# Reading a Nanobody Interface on a Small Zinc Finger Protein

The target is a small CPxCG-related zinc finger protein from Actinomycetes; the sequence shown may be one domain of it. Proteins of this kind typically use paired cysteines to hold zinc.

Target sequence: MGEDWRLTGQEASLVGRPLRLARWVPYRPGWDHDHCEFCWAEISDDETSHADFSEAWVTADDNRTWVCPACFDDFRGRFGWTIVT

The binder is a nanobody, a single antibody domain that reaches its target mainly through three loops, CDR1, CDR2 and CDR3. Residues are numbered sequentially along each chain, not by an antibody scheme.

Starting binder sequence: EVQLVESGGGLVQAGGSLRLSCAASGRTSGITDYGWFRQAPGKERTFVARIIVSTGDTYYADSVKGRFTISRDNAKNTVYLQMNSLKPEDTAIYYCAARVLYPDGRYAAYWGQGTQVTVSS

The site on the target is rich in aromatic residues. Trp5, Trp31 and Trp40 offer broad surfaces, with His33 and His35 among them. Acidic residues, Asp32, Asp34 and Glu37, lie in the same region, and Arg64 adds a positive charge at one side. In the starting model, CDR3 covers much of this surface, Arg50 and Tyr59 of CDR2 meet Trp5 and Thr8, and Asp33 of CDR1 rests against Trp40.

Every structure and every outcome below was computed by a model; none was measured in a laboratory. Each round altered the best design so far, called the baseline, and a variant replaced it only when predicted to be better.

## 1. Arginine 99 to leucine, glycine 105 to aspartate, alanine 108 to arginine

All three changes fell in CDR3. In the baseline, binder Arg99 lay against target His35 and Trp40 and its side chain hydrogen-bonded to the backbone of Glu37. Gly105 only grazed Arg64, and Ala108 touched Trp31.

Carrying these changes, the binder was probably no different from the baseline, which stayed in place. Leu99 kept both packing contacts but lost the hydrogen bond. Arg108 reached Trp31 and His33 and formed a salt bridge with Asp32, while Asp105 gained a backbone hydrogen bond to Arg64. Elsewhere, Arg50 lost its hydrogen bond to Thr8. Gains and losses may have offset each other, but the changes cannot be judged separately.

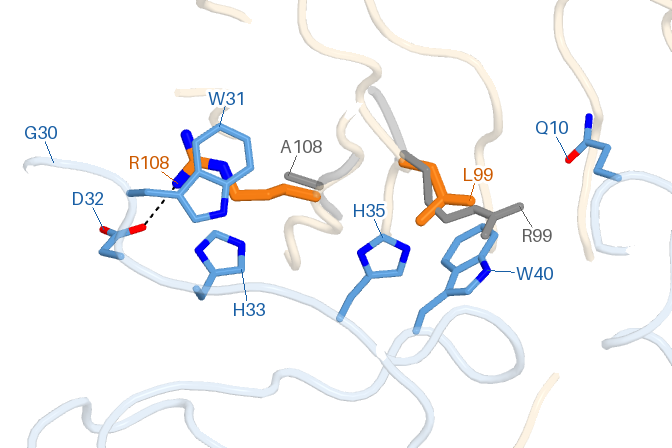
The arginine 99 to leucine and alanine 108 to arginine changes, with old side chains in gray, new ones in orange and target residues, including Asp32, His35 and Trp40, in blue. Only one of the repeated predictions is pictured each time, with dashes for its possible hydrogen bonds; the text counts only contacts that most of the models share.

## 2. Tyrosine 34 to proline, tyrosine 102 to isoleucine, tyrosine 110 to phenylalanine

Tyr34, in CDR1, made only slight contact with target Trp40. In CDR3, Tyr102 packed against Trp31 and Tyr110 against His33.

Predicted affinity for the target fell sharply relative to the baseline, which was kept. The model could not place this variant on the target with any confidence, so no new contacts can be read. Proline restricts the backbone and isoleucine removes an aromatic ring, and either might have contributed; the trio does not show which mattered.

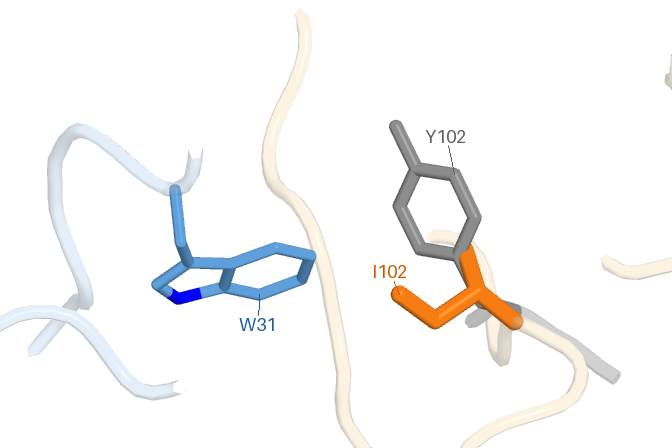
The tyrosine 102 to isoleucine change beside target Trp31.

## 3. Alanine 97 to glycine

Ala97, in CDR3, placed its small methyl group against target Trp40.

Binding was predicted to be on par with that of the baseline, which remained unchanged. Gly97, having no side chain, left only a faint contact with Trp40. The likely inference is that one methyl group contributed little here.

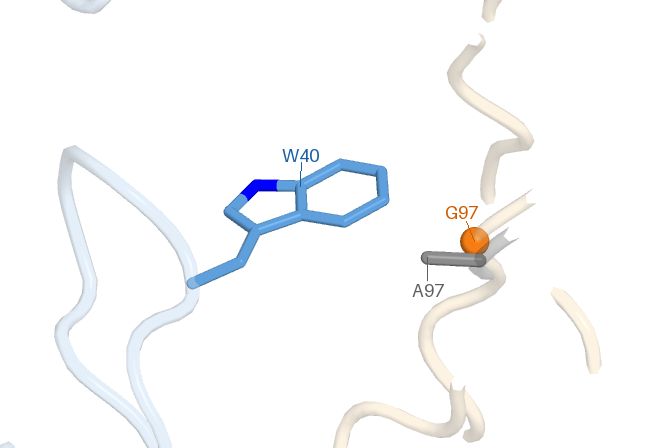
The alanine 97 to glycine change beside target Trp40.

## 4. Isoleucine 52 to leucine

Ile52, in CDR2, lay at the margin of the interface and met target Thr8 only lightly.

With the baseline as reference, the change was predicted to keep affinity at the same level, and it was not carried forward. Leu52 had no lasting contact with the target. Since the two side chains are equally greasy and similar in size, and the original contact was slight, a small effect is unsurprising.

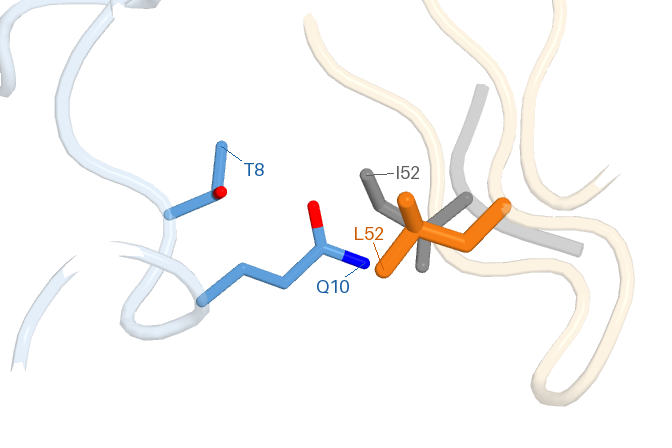
The isoleucine 52 to leucine change near target Thr8 and Gln10.

## 5. Arginine 50 to tyrosine

Arg50, in CDR2, was one of the busiest residues of the baseline. Its side chain hydrogen-bonded to the backbone of target Trp5 and to Thr8, and it also packed on Thr8 and Trp40.

The variant, modelled in complex with the target, was seemingly a weaker binder, and the baseline stood. Tyr50 still packed on Thr8 and Trp40, but both hydrogen bonds were gone. Lost polar contacts are the probable cause, since the packing partners were the same.

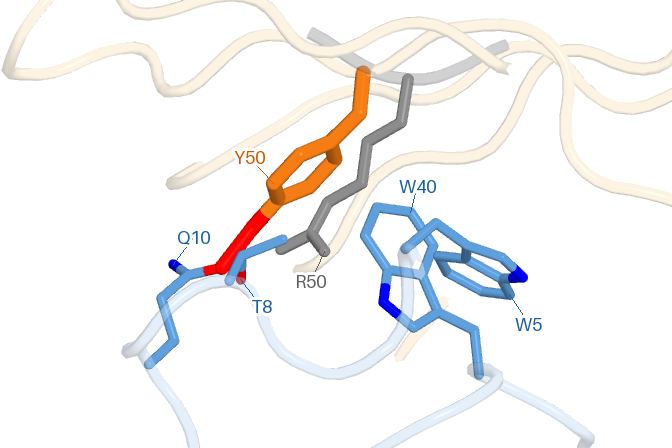
The arginine 50 to tyrosine change among target Trp5, Thr8, Gln10 and Trp40.

## 6. Aspartate 104 to tyrosine

Asp104, in CDR3, was joined to target Arg64 by a hydrogen bond from its own backbone, not from its acidic side chain.

On the target, this change was a probable wash, and the baseline was retained. Tyr104 preserved the backbone hydrogen bond to Arg64, although Arg99 lost its bond to the backbone of Glu37. A contact made by the backbone can survive a change of side chain, which may explain the tolerance.

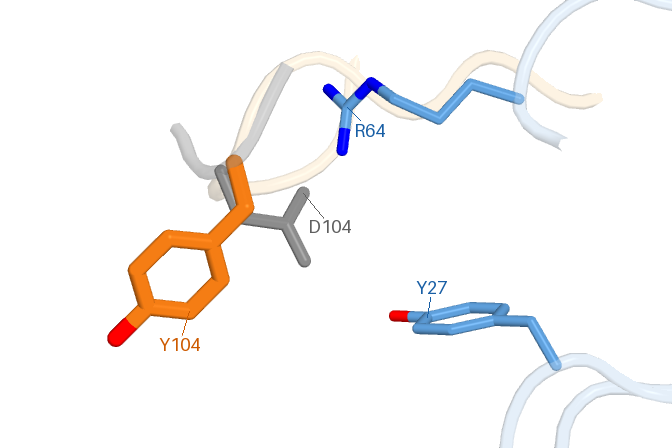
The aspartate 104 to tyrosine change near target Tyr27 and Arg64.

## 7. Arginine 50 to leucine, arginine 99 to leucine, tyrosine 102 to phenylalanine

This set spanned two loops. Arg50 supplied the hydrogen bonds and packing described in round 5, Arg99 packed on target His35 and Trp40 and bonded to the backbone of Glu37, and Tyr102 packed on Trp31.

With all three changes, the binder was probably weaker than the baseline, which was kept. Leu50 held only Trp40, Leu99 retained its two packing partners, and Phe102 still met Trp31. Tyr59 also lost its contact with Thr8. Removing two positively charged, hydrogen-bonding side chains is a plausible cause, but the set does not divide the blame.

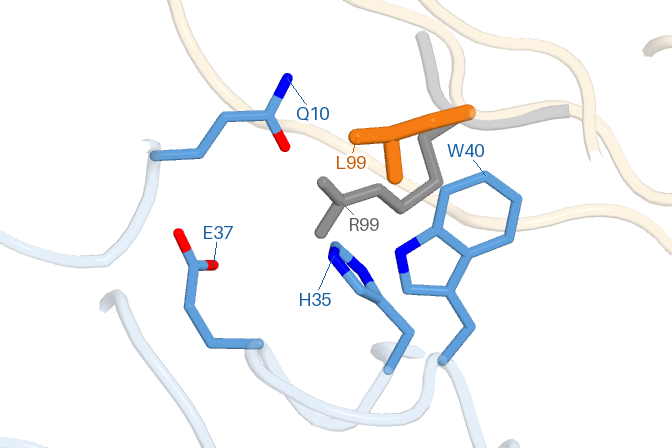
The arginine 99 to leucine change near target Gln10, His35, Glu37 and Trp40.

## 8. Tyrosine 34 to methionine

Tyr34 of CDR1, left in place by the earlier rounds, had only a glancing contact with target Trp40.

Predicted affinity was maintained relative to the baseline, which did not change. Met34 touched Trp40 just as lightly, while Arg50 lost its hydrogen bond to Thr8. The side chain at 34 probably does little directly at the interface, so exchanging one sizeable side chain for another cost little.

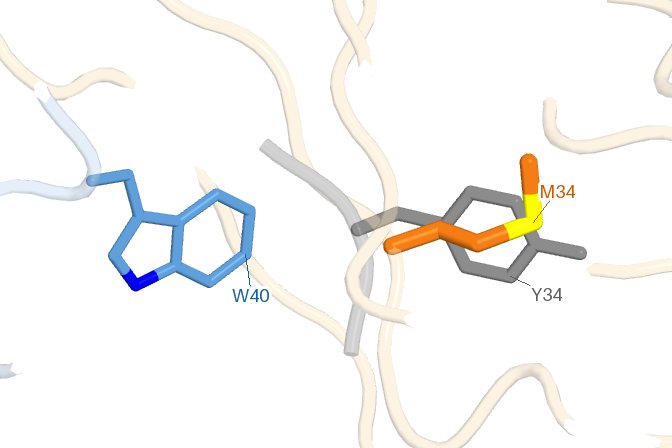
The tyrosine 34 to methionine change beside target Trp40.

## 9. Arginine 99 to aspartate

Here Arg99 was changed alone. Its positive side chain packed on target His35 and Trp40 and hydrogen-bonded to the backbone of Glu37.

Binding was predicted to be far worse than that of the baseline, which stayed. The model found no dependable placement for the variant, so its contacts cannot be described. A likely reason is charge: aspartate puts a negative group close to the acidic Glu37, where arginine had been positive.

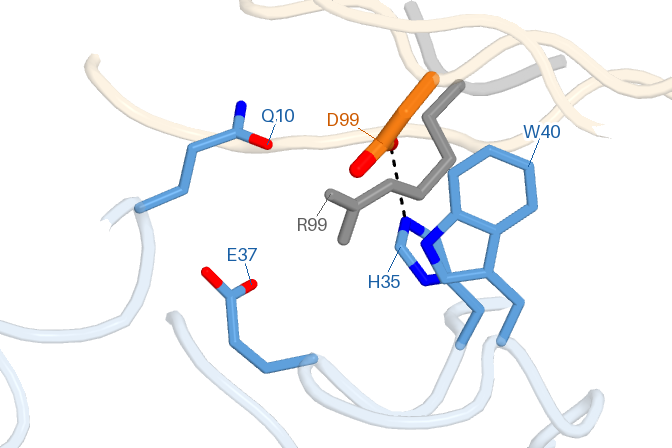
The arginine 99 to aspartate change near target Gln10, His35, Glu37 and Trp40.

## 10. Tyrosine 107 to tryptophan

Tyr107, in CDR3, packed against target His35 and Glu37.

With the baseline as reference, this change was predicted to leave affinity where it was, and it was not adopted. Trp107 kept His35 but lost Glu37, and Arg50 no longer hydrogen-bonded to Thr8. The larger ring preserved aromatic character without adding a contact, which fits a neutral result.

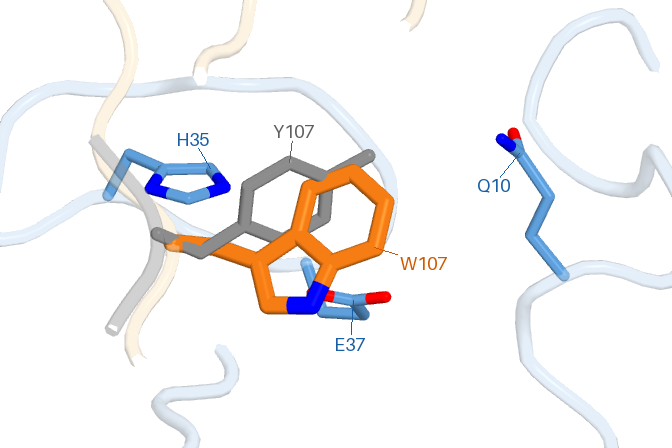
The tyrosine 107 to tryptophan change near target Gln10, His35 and Glu37.

## 11. Alanine 97 to proline

Ala97 still packed on target Trp40 in the baseline.

Modelled on the target, the proline variant was seemingly no different as a binder, so the baseline remained. Pro97 also packed on Trp40. Two hydrogen bonds disappeared elsewhere, from Arg50 to Thr8 and from Arg99 to the backbone of Glu37. The contacts do not explain why those losses carried no visible penalty.

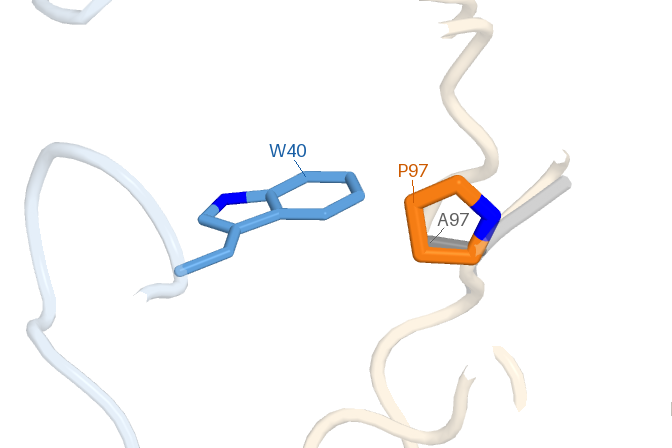
The alanine 97 to proline change beside target Trp40.

## 12. Arginine 99 to threonine

Arg99 was changed alone again, this time to a small, uncharged residue. The contacts at stake were those with target His35, Trp40 and the backbone of Glu37.

The change was predicted to be a probable wash, and the baseline was kept. Thr99 packed only on Trp40. Asp33 gained a hydrogen bond to Gln10 and Ile52 packed on Thr8, while Arg50 lost its bond to Thr8. Beside the aspartate variant, this suggests that losing the positive charge is tolerable but introducing a negative one is not.

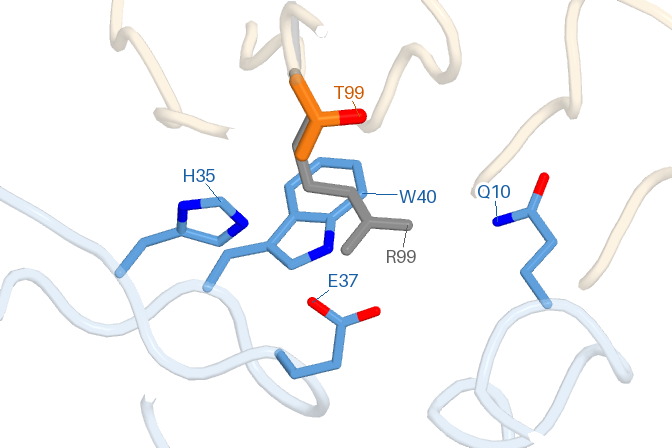
The arginine 99 to threonine change near target Gln10, His35, Glu37 and Trp40.

## 13. Alanine 109 to tyrosine

Ala109, in CDR3, made backbone hydrogen bonds to target His33 and His35 and packed on His35.

The binder carrying this change was probably no different from the baseline, which stayed. Tyr109 packed on His35 and Trp40 but lost both backbone hydrogen bonds. Asp33 and Ile52 gained contacts with Gln10, and Ile52 with Thr8, while Tyr102 left Trp31. The added aromatic surface was probably offset by the lost hydrogen bonds.

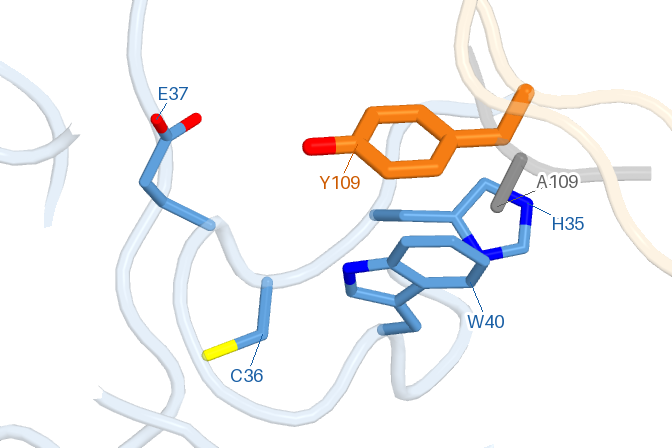
The alanine 109 to tyrosine change near target His35, Cys36, Glu37 and Trp40.

## 14. Alanine 108 to phenylalanine

Ala108, in CDR3, touched target Trp31 with its small side chain.

Predicted affinity increased relative to the baseline, and this variant became the new baseline. Phe108 packed on both Trp31 and His33. Lys65 gained a salt bridge with Glu3, and Arg99 exchanged its bond to the Glu37 backbone for one to His35. Tyr102 left Trp31, and Arg50 lost its bond to Thr8. A large aromatic ring suits this aromatic patch, which is the likeliest reason for the gain.

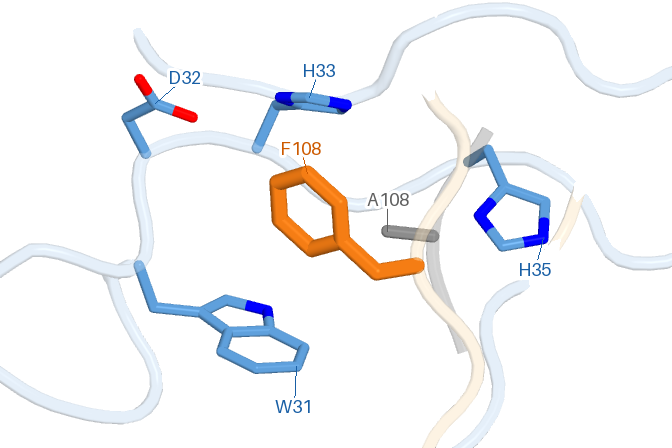
The alanine 108 to phenylalanine change among target Trp31, Asp32, His33 and His35.

## 15. Tyrosine 59 to lysine

Tyr59, in CDR2, packed on target Trp5 and Thr8.

Binding was predicted to be far worse than that of the new baseline, which was retained. Lys59 still met Trp5 and also approached Glu3, but lost Thr8. Arg50 lost its packing on Thr8 and Trp40 and a hydrogen bond to Gln10. Lysine's opposite charge to Glu3 apparently could not make up for the missing aromatic ring.

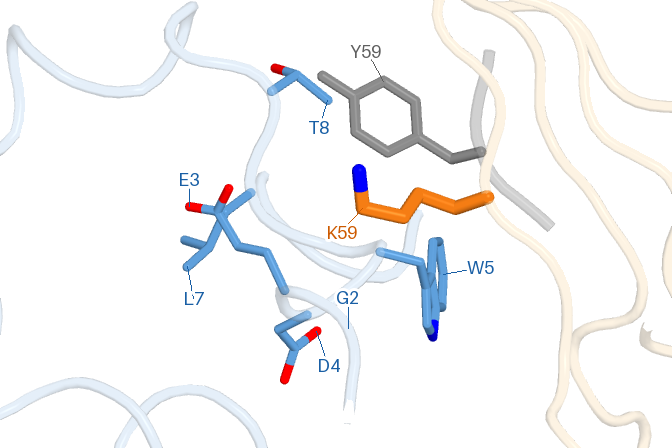
The tyrosine 59 to lysine change near target residues including Glu3, Trp5 and Thr8.

## 16. Alanine 97 to isoleucine

Ala97 packed on target Trp40, as before, but now in a binder carrying Phe108.

Against the baseline, this change was predicted to raise affinity, and it was carried forward. Ile97 packed on the same tryptophan. Asp33 gained a hydrogen bond to Gln10, and Lys65 lost its salt bridge with Glu3. Greater greasy bulk against Trp40 is a plausible reason.

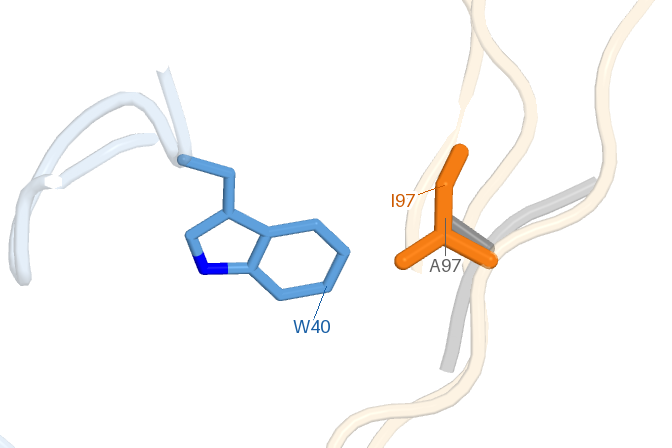
The alanine 97 to isoleucine change beside target Trp40.

## 17. Isoleucine 97 to alanine, tyrosine 107 to phenylalanine, alanine 109 to leucine

This set restored the original alanine at 97 and altered two neighbors in CDR3. Ile97 packed on target Trp40, Tyr107 lightly touched Gln10, Trp31, His35 and Glu37, and Ala109 packed on His35 with a backbone hydrogen bond to His33.

The variant, modelled in complex with the target, was seemingly a stronger binder, and it became the baseline. Ala97 still met Trp40, and Phe107 kept only light contacts. Leu109 preserved the hydrogen bond to His33 and packed on both His35 and Trp40. Some polar contacts vanished, including the salt bridge from Arg45 to Asp52. Leucine's added greasy surface may have helped, but the three effects were not separated.

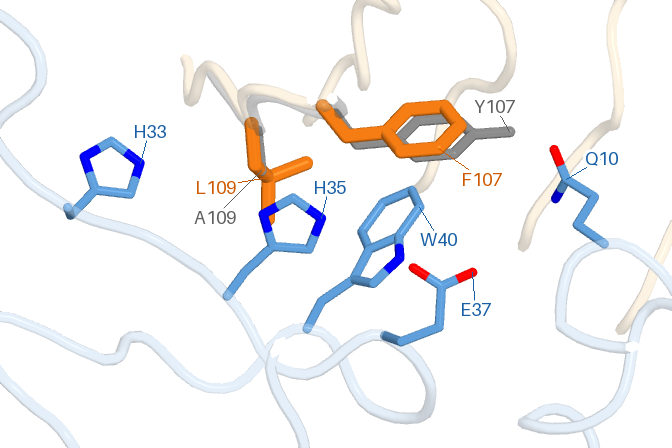
The tyrosine 107 to phenylalanine and alanine 109 to leucine changes near target Gln10, His33, His35, Glu37 and Trp40.

## 18. Aspartate 33 to glycine

Asp33, in CDR1, hydrogen-bonded to target Gln10 and packed on Trp40.

This change was a probable impairment in the model's estimate, and the baseline was kept. Gly33 barely reached Trp40 and could not replace the hydrogen bond to Gln10. Arg50 gained bonds to the backbones of Trp5 and Phe38, but other packing was lost. The missing side chain is the likely cause.

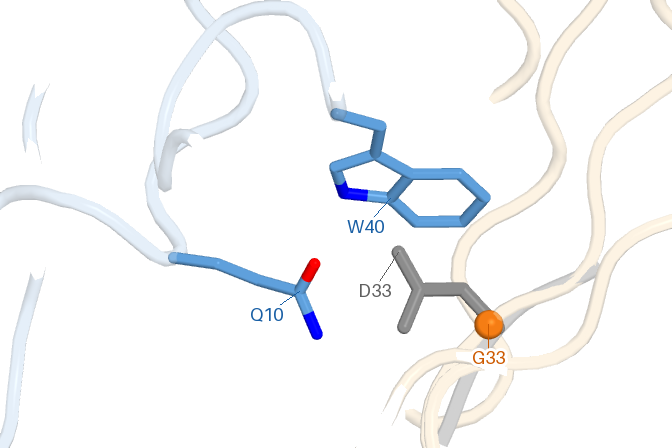
The aspartate 33 to glycine change near target Gln10 and Trp40.

## The final design and its lessons

The best design overall was the one from round 17. It differs from the start by phenylalanine at 107 and 108 and leucine at 109, and was predicted to be a far better binder than the start.

Final binder sequence: EVQLVESGGGLVQAGGSLRLSCAASGRTSGITDYGWFRQAPGKERTFVARIIVSTGDTYYADSVKGRFTISRDNAKNTVYLQMNSLKPEDTAIYYCAARVLYPDGRFFLYWGQGTQVTVSS

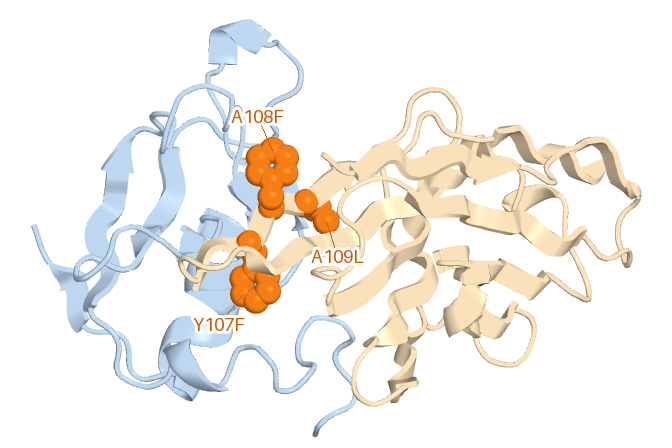
The whole final complex, with the target in pale blue, the binder in pale orange, and the side chains that differ from the start shown as orange spheres.

What the predictions favor is a binder that covers the target's aromatic surface while keeping a few well-placed polar contacts. Position 108 gives the clearest lesson: a large aromatic side chain there spans Trp31 and His33, and was predicted to improve on alanine. Position 109 seems to suit a greasy side chain that reaches His35 and Trp40 while the backbone still bonds to His33. Leucine did this, though only alongside other changes; tyrosine lost the backbone bonds and gained nothing overall.

In CDR2, position 59 favors tyrosine against Trp5 and Thr8, and lysine is best avoided. Position 50 favors arginine: tyrosine was predicted to be weaker, as was a set containing leucine. In CDR1, aspartate at 33 is worth keeping for Gln10 and Trp40.

At position 99, arginine is useful but not essential, since threonine was tolerated; a negative charge near Glu37 should be avoided. Position 97 is forgiving. Glycine and proline changed little, and isoleucine helped in one background, yet the best design has alanine. Position 104 can vary while its backbone holds Arg64. Proline at 34 and isoleucine at 102 call for caution, because they appeared only in a set that failed badly in the model, and methionine at 34 was harmless.